Tuning a helical minibinder against a bacterial serine hydrolase

The starting design was a 72-residue helical minibinder that rested its first two helices against a serine hydrolase family protein from Betaproteobacteria.

Target sequence: MNGLADPVLVVPGLNGSGPTHWQSWIEALIGAQRVEQDDWTRPDIDLWSARVEQAILAQTRAVWLVAHSFGCLASVVAASRQAGRIAGALLVAPASPDKFGITARIPDTPLPFPAVLAASRNDPWMKFMSAAHWAERWDARLVDLGEAGHVNTESGHGPWPAGLELFRQLQASAPVMTGSLQA

Starting binder sequence: MDRFEILLRRSLRFFRMLRAAGFSNEDIFKYSDEFEDAAQKVLDTVPDSELESALQNLLDSFFDRALRRRRQ

In silico complex, binder last:
Amino acid sequence: MNGLADPVLVVPGLNGSGPTHWQSWIEALIGAQRVEQDDWTRPDIDLWSARVEQAILAQTRAVWLVAHSFGCLASVVAASRQAGRIAGALLVAPASPDKFGITARIPDTPLPFPAVLAASRNDPWMKFMSAAHWAERWDARLVDLGEAGHVNTESGHGPWPAGLELFRQLQASAPVMTGSLQA
Amino acid sequence: MDRFEILLRRSLRFFRMLRAAGFSNEDIFKYSDEFEDAAQKVLDTVPDSELESALQNLLDSFFDRALRRRRQ
């Protein structure tokens, strides 16, 4: 580890992640930066992925992505365009692209960076087997969260030490990235 | 091996079979979703000793059905 920490970007889903959400807890705990969207109630894959991409490009070091729900989809789209700028991604409870009519818009090839897909067995936004299929397509490590709902405040995921541990394990298993990124 | 892990491995196998056969991503997700729903019913009703055979028969049936749909 050098004396500079790689930036961590938090990428919320629909309705944002309020102050009691696990993403807000991680943001405060480790000093992550939140990717802002113009309208948290309108899931537009083009607009949302452009904001994620802008946040990636604003950094001079490779970034870690910590995404939830629709934010997972926006993150995969943005990260695939900027793959050399991504240190790794934690994708928690992704929303199914077919619920938004965008399945054809989502990259379905191996991600060229380390990724973890943490999936809930009873997520109303994506069936577990669908999450397993996306993890296979993305070459992401599938983590079974059990019956964790949609992994939000309503399912009891405010402070979430297990999720932070998943992120730390991802960071520990990824290749070390050094120096400044190409402009 | 627990019953959920067996279901997961069978679902991934079905997914890979559809992909190898050249189905579109939209069809792969649709047919895998149908398979998952049916496989959950097998999990709920079939004893452990018959589970792997029942899931294999289900997988074969759903794959044959997918091929017939494409031909139509």
């Amino acid at each position: 580890m050098n004396g500079l920490a790689d930036p961590v970007l938090v990428v919320p889903g629909l309705n944002g992640s309020g102050p009691t959400h696990w993403q807000s807890w991680i943001e405060a705990l480790i000093g992550a930066q939140r990717v802002e969207q113009d309208d948290w109630t309108r899931p537009d894959i083009d607009l949302w992925s452009a904001r994620v991409e802008q946040a990636i490009l604003a950094q001079t070091r490779a970034v870690w992505l910590v995404a939830h729900s629709f934010g997972c989809l926006a993150s995969v789209v943005a990260a695939s365009r900027q793959a050399g700028r991504i240190a790794g991604a934690l994708l928690v409870a992704p929303a199914s692209p077919d619920k938004f009519g965008i399945t054809a818009r989502i990259p379905d090839t191996p991600l060229p960076f380390p990724a973890v897909l943490a999936a809930s067995r009873n997520d109303p936004w994506m069936k577990f087997m669908s999450a397993a299929h996306w993890a296979e397509r993305w070459d992401a490590r599938l983590v079974d969260l059990g019956e964790a709902g949609h992994v939000n405040t309503e399912s009891g995921h405010g402070p979430w030490p297990a999720g932070l541990e998943l992120f730390r394990q991802l960071q520990a298993s990824a290749p070390v990235m050094t120096g400044s990124l190409q402009a | 091996m627990d019953r959920f892990e067996i279901l997961l491995r069978r679902s991934l196998r079905f997914f890979r079979m559809l992909r190898a056969a050249g189905f579109s991503n939209e069809d792969i997700f649709k047919y895998s979703d149908e398979f998952e729903d049916a496989a959950q019913k097998v999990l709920d009703t079939v004893p452990d000793s018959e589970l792997e055979s029942a899931l294999q028969n289900l997988l074969d049936s759903f794959f044959d059905r997918a091929l017939r749909r494409r031909r139509q």

Nothing was measured: every structure and outcome here is a computed prediction.

In binder helix 1, Phe4, Leu7, Leu8 and Ser11 gathered around target Met129, Leu12 and Phe15 lay against target His133, and Arg16 paired with target Glu136. In helix 2, Phe29 covered target His133 and Trp134, while Asp33, Glu36 and Asp37 met target Lys127. Each variant was built from, and compared with, the best design so far, called the parent sequence. All replacements were in the binder.

1. Glu36→Gln came out ahead in the prediction and was carried forward. Both side chains lay against target Lys127 and Met129, so the contacts offered no clear explanation. A neutral amide may be cheaper to bury beside methionine than a carboxylate.

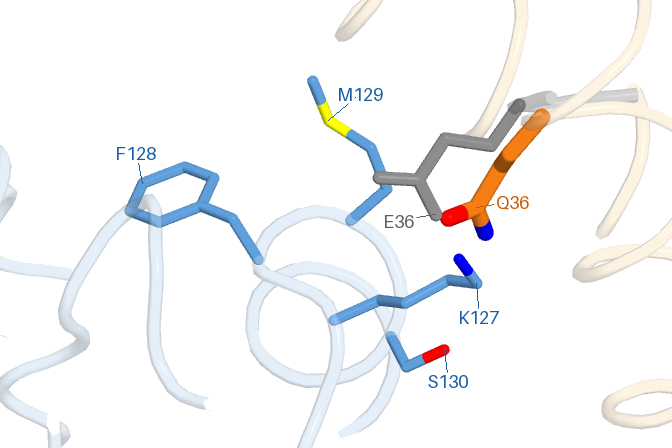
Glu36→Gln near target Lys127 and Met129, with the old side chain gray, the new one orange and target residues blue. Throughout, dashed lines are the polar contacts of just the one model drawn; the description keeps to bonds found in a majority of the models.

2. Phe29→Glu + Ser32→Ala scored above the parent sequence and replaced it. The ring had rested on target Ser130, His133 and Trp134. Glutamate kept touching Trp134 and hydrogen-bonded to it and Ser130, suggesting that this site welcomes polar groups. Ala32 only grazed Ser130, but its contribution could not be separated.

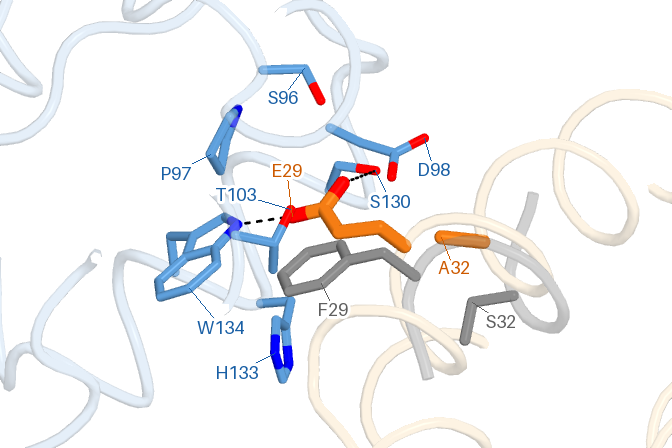
Phe29→Glu + Ser32→Ala with target Ser130, His133 and Trp134.

3. Leu12→Lys + Glu29→Gln was predicted to be tolerated, without displacing the parent sequence. Lys12 gave up leucine's contact with target Ala132. Gln29 kept the hydrogen bond to target Trp134 and found another to Ser96, so a negative charge seemed dispensable there.

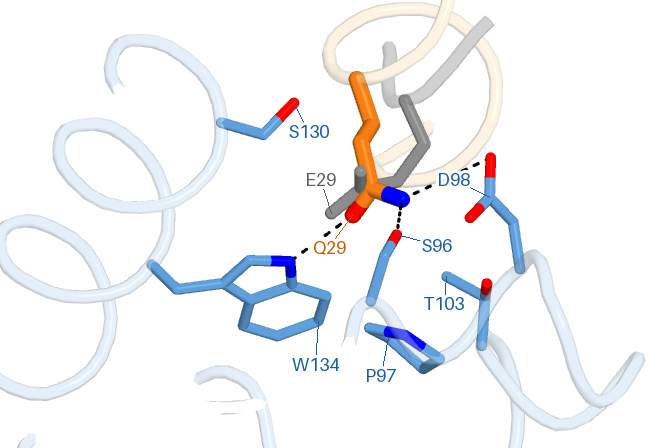
Glu29→Gln with target Ser96, Ser130 and Trp134.

4. Ile28→Leu + Glu29→Ala fell far behind in the prediction. Leu28 only skimmed target His133, where isoleucine had sat snugly, and Ala29 lost glutamate's hold on target Ser130 and Trp134. Either loss could have loosened helix 2.

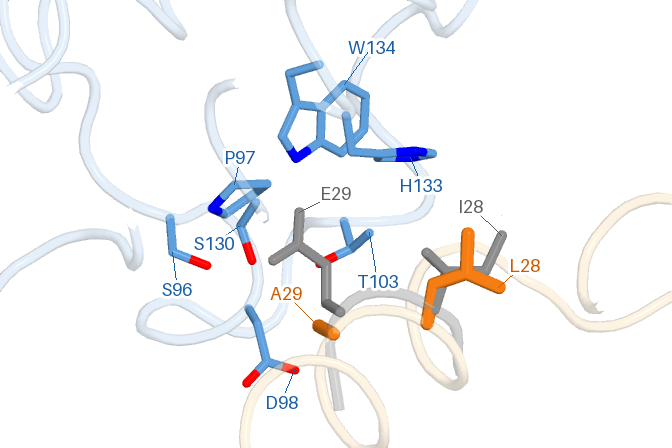
Ile28→Leu + Glu29→Ala with target Ser130, His133 and Trp134.

5. Arg19→Glu + Asn25→Ala was expected to hurt. Glu19 exchanged a salt bridge with target Asp108 for one with Arg137, relieving a close approach of positive charges. Ala25, however, could not make asparagine's hydrogen bonds to target Asp108 and His133. Losing both links to Asp108 may have outweighed the new pairing.

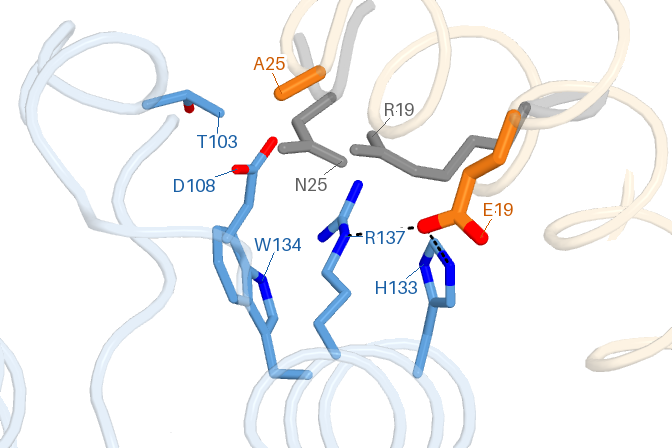
Arg19→Glu + Asn25→Ala with target Asp108, His133 and Arg137.

6. Glu29→Ile scored level with the parent sequence, which was retained. Isoleucine replaced glutamate's hydrogen bonds with close packing against target Ser130, His133 and Trp134, while binder Asp33 took over bonding to Ser130. Filling this space apparently served about as well as hydrogen bonding within it.

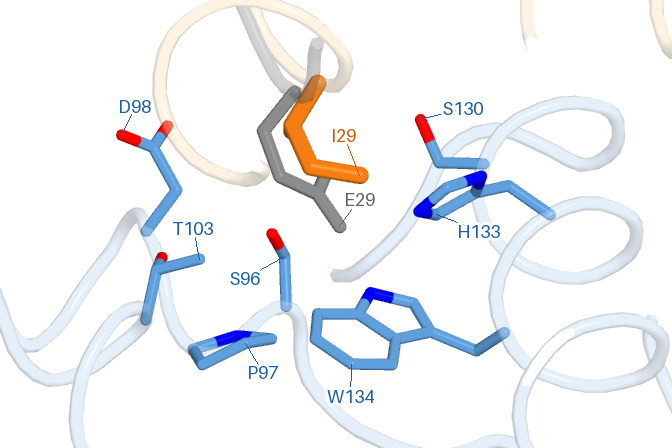
Glu29→Ile with target Ser130, His133 and Trp134.

7. Arg19→His + Glu26→Asp was predicted to be very damaging. Histidine, shorter and mostly uncharged, still touched target Arg137 but lost the salt bridge to Asp108. Asp26 kept glutamate's contact with target Thr103. That made position 19 the likelier cause, although neither replacement was tested alone.

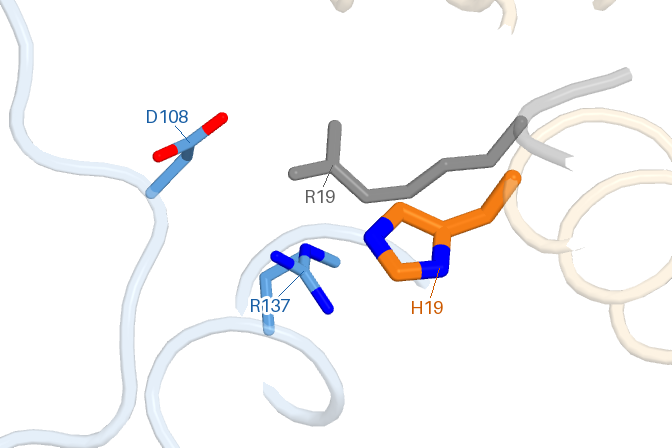
Arg19→His with target Asp108 and Arg137.

8. Phe4→Asp + Phe15→Val scored far below the parent sequence, and the binder could no longer be placed reliably. Phe4 had lain against target Arg121, Phe128 and Met129, and Phe15 against Met129 and His133. Exchanging these rings for an acid and a smaller side chain probably stripped away much of helix 1's hydrophobic grip.

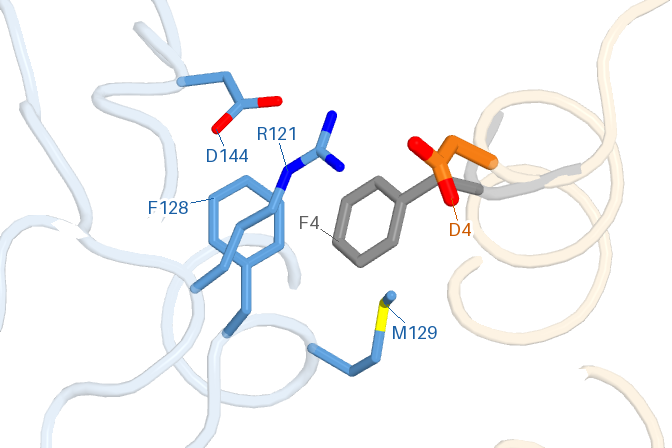
Phe4→Asp, laid onto the parent sequence's pose, with target Arg121, Phe128, Met129 and Asp144.

9. Glu26→Gln + Lys30→Arg was expected to help and became the parent sequence. Gln26 stayed against target Thr103 and added a hydrogen bond to Asp98, which an amide can donate and a carboxylate cannot. Arg30 kept lysine's salt bridge to Asp98 and also lay against that residue. Both plausibly suited this acidic spot.

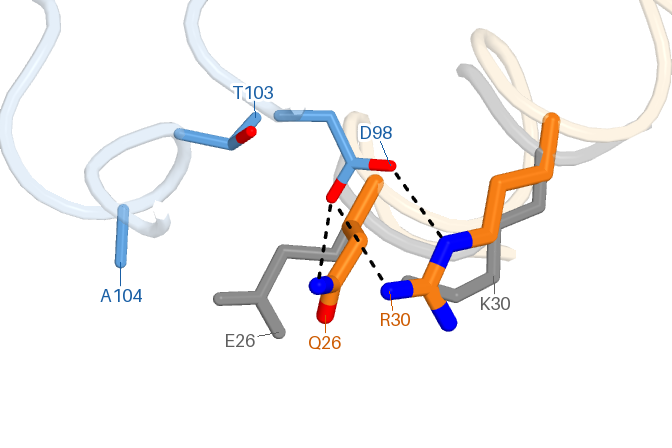
Glu26→Gln + Lys30→Arg with target Asp98 and Thr103.

10. With Ser11→Thr + Glu29→Ser, the design came out far behind in the prediction. Thr11 touched target Met129 as serine had. Ser29 lost glutamate's hydrogen bonds to target Ser96 and Trp134, and binder Gln26 and Arg30 lost their polar links to Asp98. As with alanine, the side chain was probably too small.

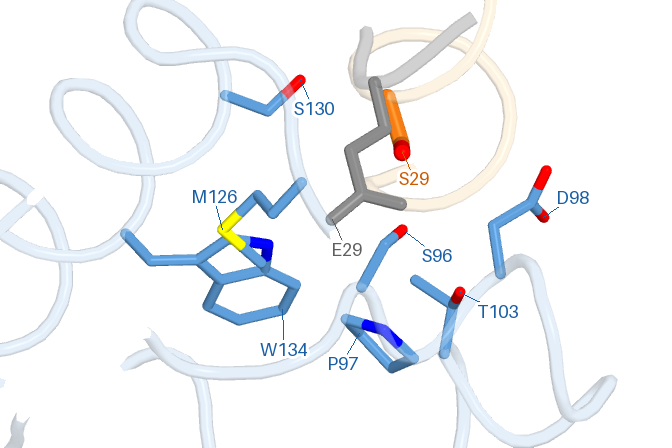
Glu29→Ser with target Ser96, Asp98 and Trp134.

11. Phe4→Tyr + Glu29→Asp was expected to hurt badly. Tyr4 preserved phenylalanine's contacts. Asp29 left target Ser96, Pro97 and Trp134 for a hydrogen bond to His133 and a salt bridge to Arg137, while binder Leu12 came off target Ala132. The interface seemed to have shifted, and keeping the charge did not protect it.

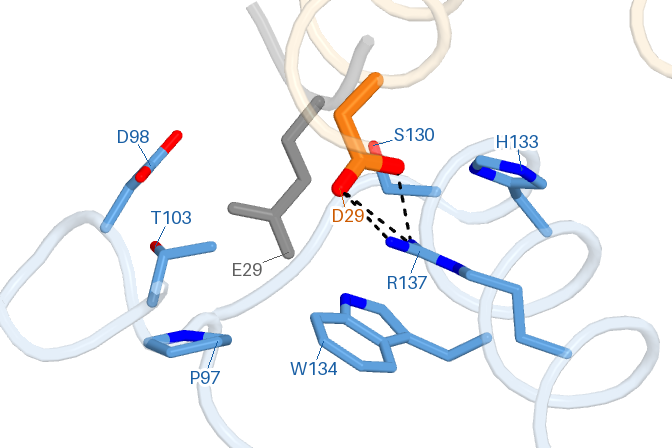
Glu29→Asp with target Pro97, His133, Trp134 and Arg137.

12. Glu29→Thr + Arg30→Tyr made little difference in the prediction and was not adopted. Thr29 gave up glutamate's bonds to target Ser96 and Trp134, but stayed against Trp134 and hydrogen-bonded to Asp98. Tyr30 lost the Asp98 salt bridge, which was apparently not essential here. Threonine's methyl branch may supply packing that serine cannot.

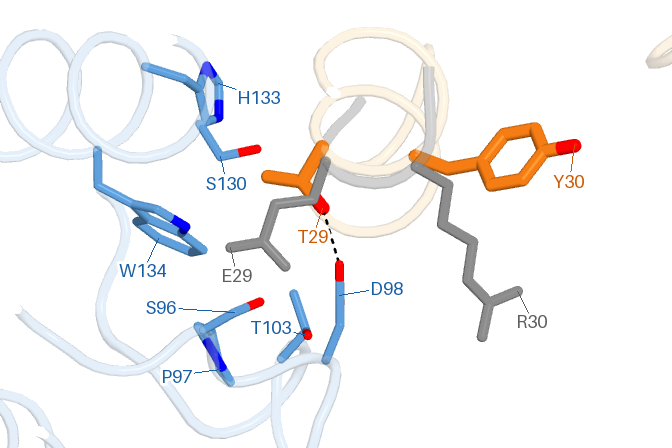
Glu29→Thr + Arg30→Tyr with target Ser96, Asp98 and Trp134.

13. Asp44→Ala + Leu59→Val was predicted to be advantageous and was carried forward. Neither position, in helices 2 and 3 respectively, touched the target steadily before or after. Binder Arg19 regained a salt bridge to target Asp108 that had lapsed in variant 9. Any effect was presumably indirect, perhaps through alanine's preference for helices.

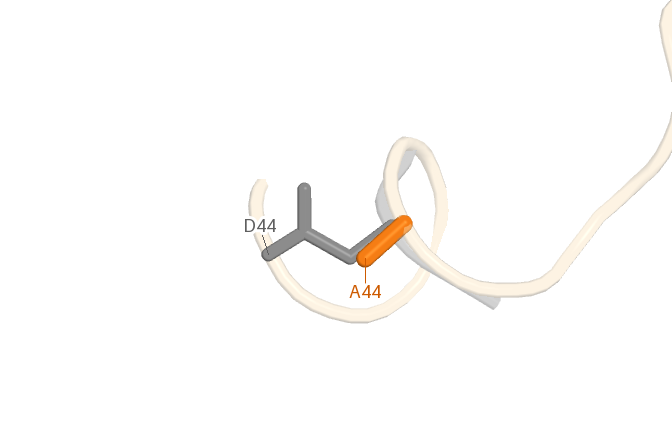
Asp44→Ala, with no target residue near enough to draw.

14. Ser11→Met + Phe15→Asp scored far below the parent sequence and yielded no trustworthy binding arrangement. Both original residues had touched target Met129, and Phe15 also met His133. Methionine may have crowded the site, while aspartate put a charge where a ring had been sheltered.

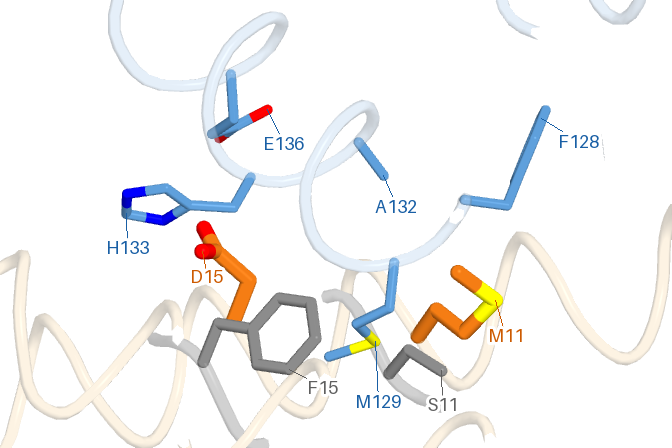
Ser11→Met + Phe15→Asp with target Met129 and His133.

15. Arg10→Lys + Ser11→Ala was predicted to be tolerated, leaving the parent sequence unchanged. Position 10 had no lasting target contact with either side chain. Ala11 sat against target Met129 just as serine had, suggesting that the hydroxyl was unnecessary.

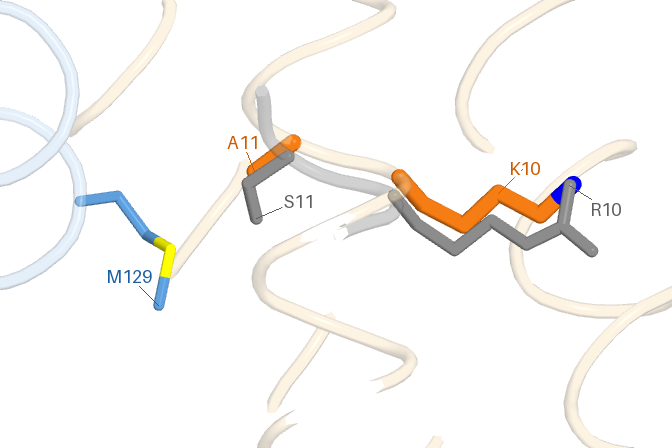
Arg10→Lys + Ser11→Ala with target Met129.

16. Met1→Phe + Thr45→Val came out behind in the prediction. Neither the binder's first residue nor position 45 in helix 2 engaged the target, before or after. The contacts did not account for the decline.

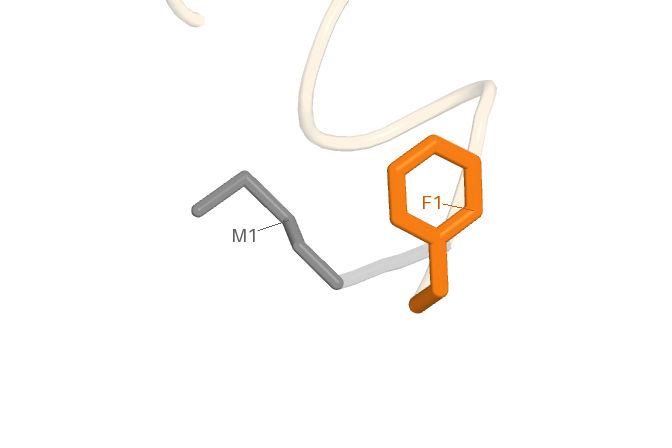
Met1→Phe, with no target residue near enough to draw.

17. Phe4→Glu + Asp37→Gln was predicted to be severely damaging, with no dependable placement of the binder. Glu4 removed the ring beside target Phe128 and Met129, and Gln37 removed the charge that had paired with target Lys127. The resemblance to variant 8 implicated the acid at position 4, without clearing Gln37.

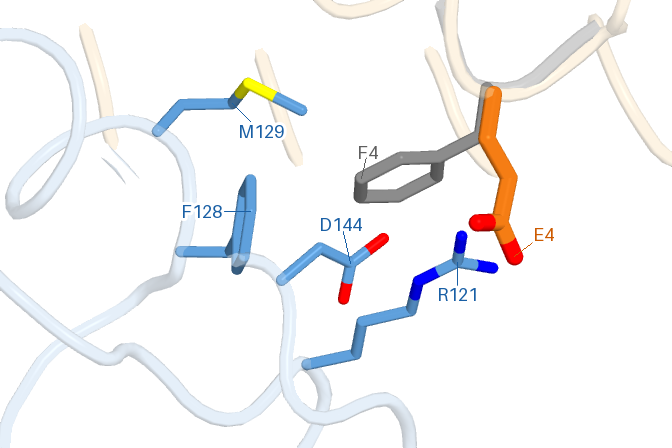
Phe4→Glu, laid onto the parent sequence's pose, with target Arg121, Phe128, Met129 and Asp144.

The best design was variant 13, which carried Glu26→Gln + Phe29→Glu + Lys30→Arg + Ser32→Ala + Glu36→Gln + Asp44→Ala + Leu59→Val. It scored far above the starting design, and its interface was predicted with confidence.

Final binder sequence: MDRFEILLRRSLRFFRMLRAAGFSNQDIERYADEFQDAAQKVLATVPDSELESALQNLVDSFFDRALRRRRQ

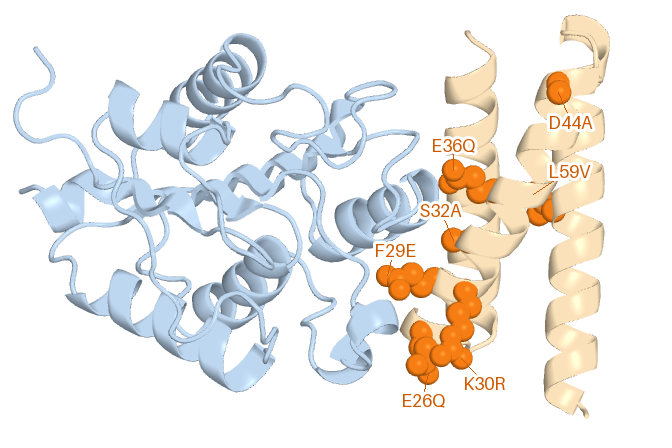
The final complex, with the target pale blue, the binder pale orange and side chains that differ from the start as orange spheres.

The predictions favor hydrophobic cover for target Met129 from binder Phe4, Leu7, Leu8 and Phe15, with a small serine or alanine at 11 and neutral glutamine at 36. Every variant that put an acid at 4 or removed Phe15 lost its reliable placement, although each carried a second replacement.

At binder position 29, they favor a side chain that reaches target Trp134. Glutamate, glutamine, isoleucine and threonine all did so in designs that held up. Alanine, serine and aspartate did not and appear best avoided, though none was tested alone.

Around this center, the predictions favor hydrogen-bond donors and positive charges facing the target's acids: binder Gln26 and Arg30 toward Asp98, and Arg19 and Asn25 toward Asp108. The pairing of binder Asp37 with target Lys127 and the contact of Ile28 with target His133 also look worth keeping, while Arg16 with target Glu136 persisted but was never tested.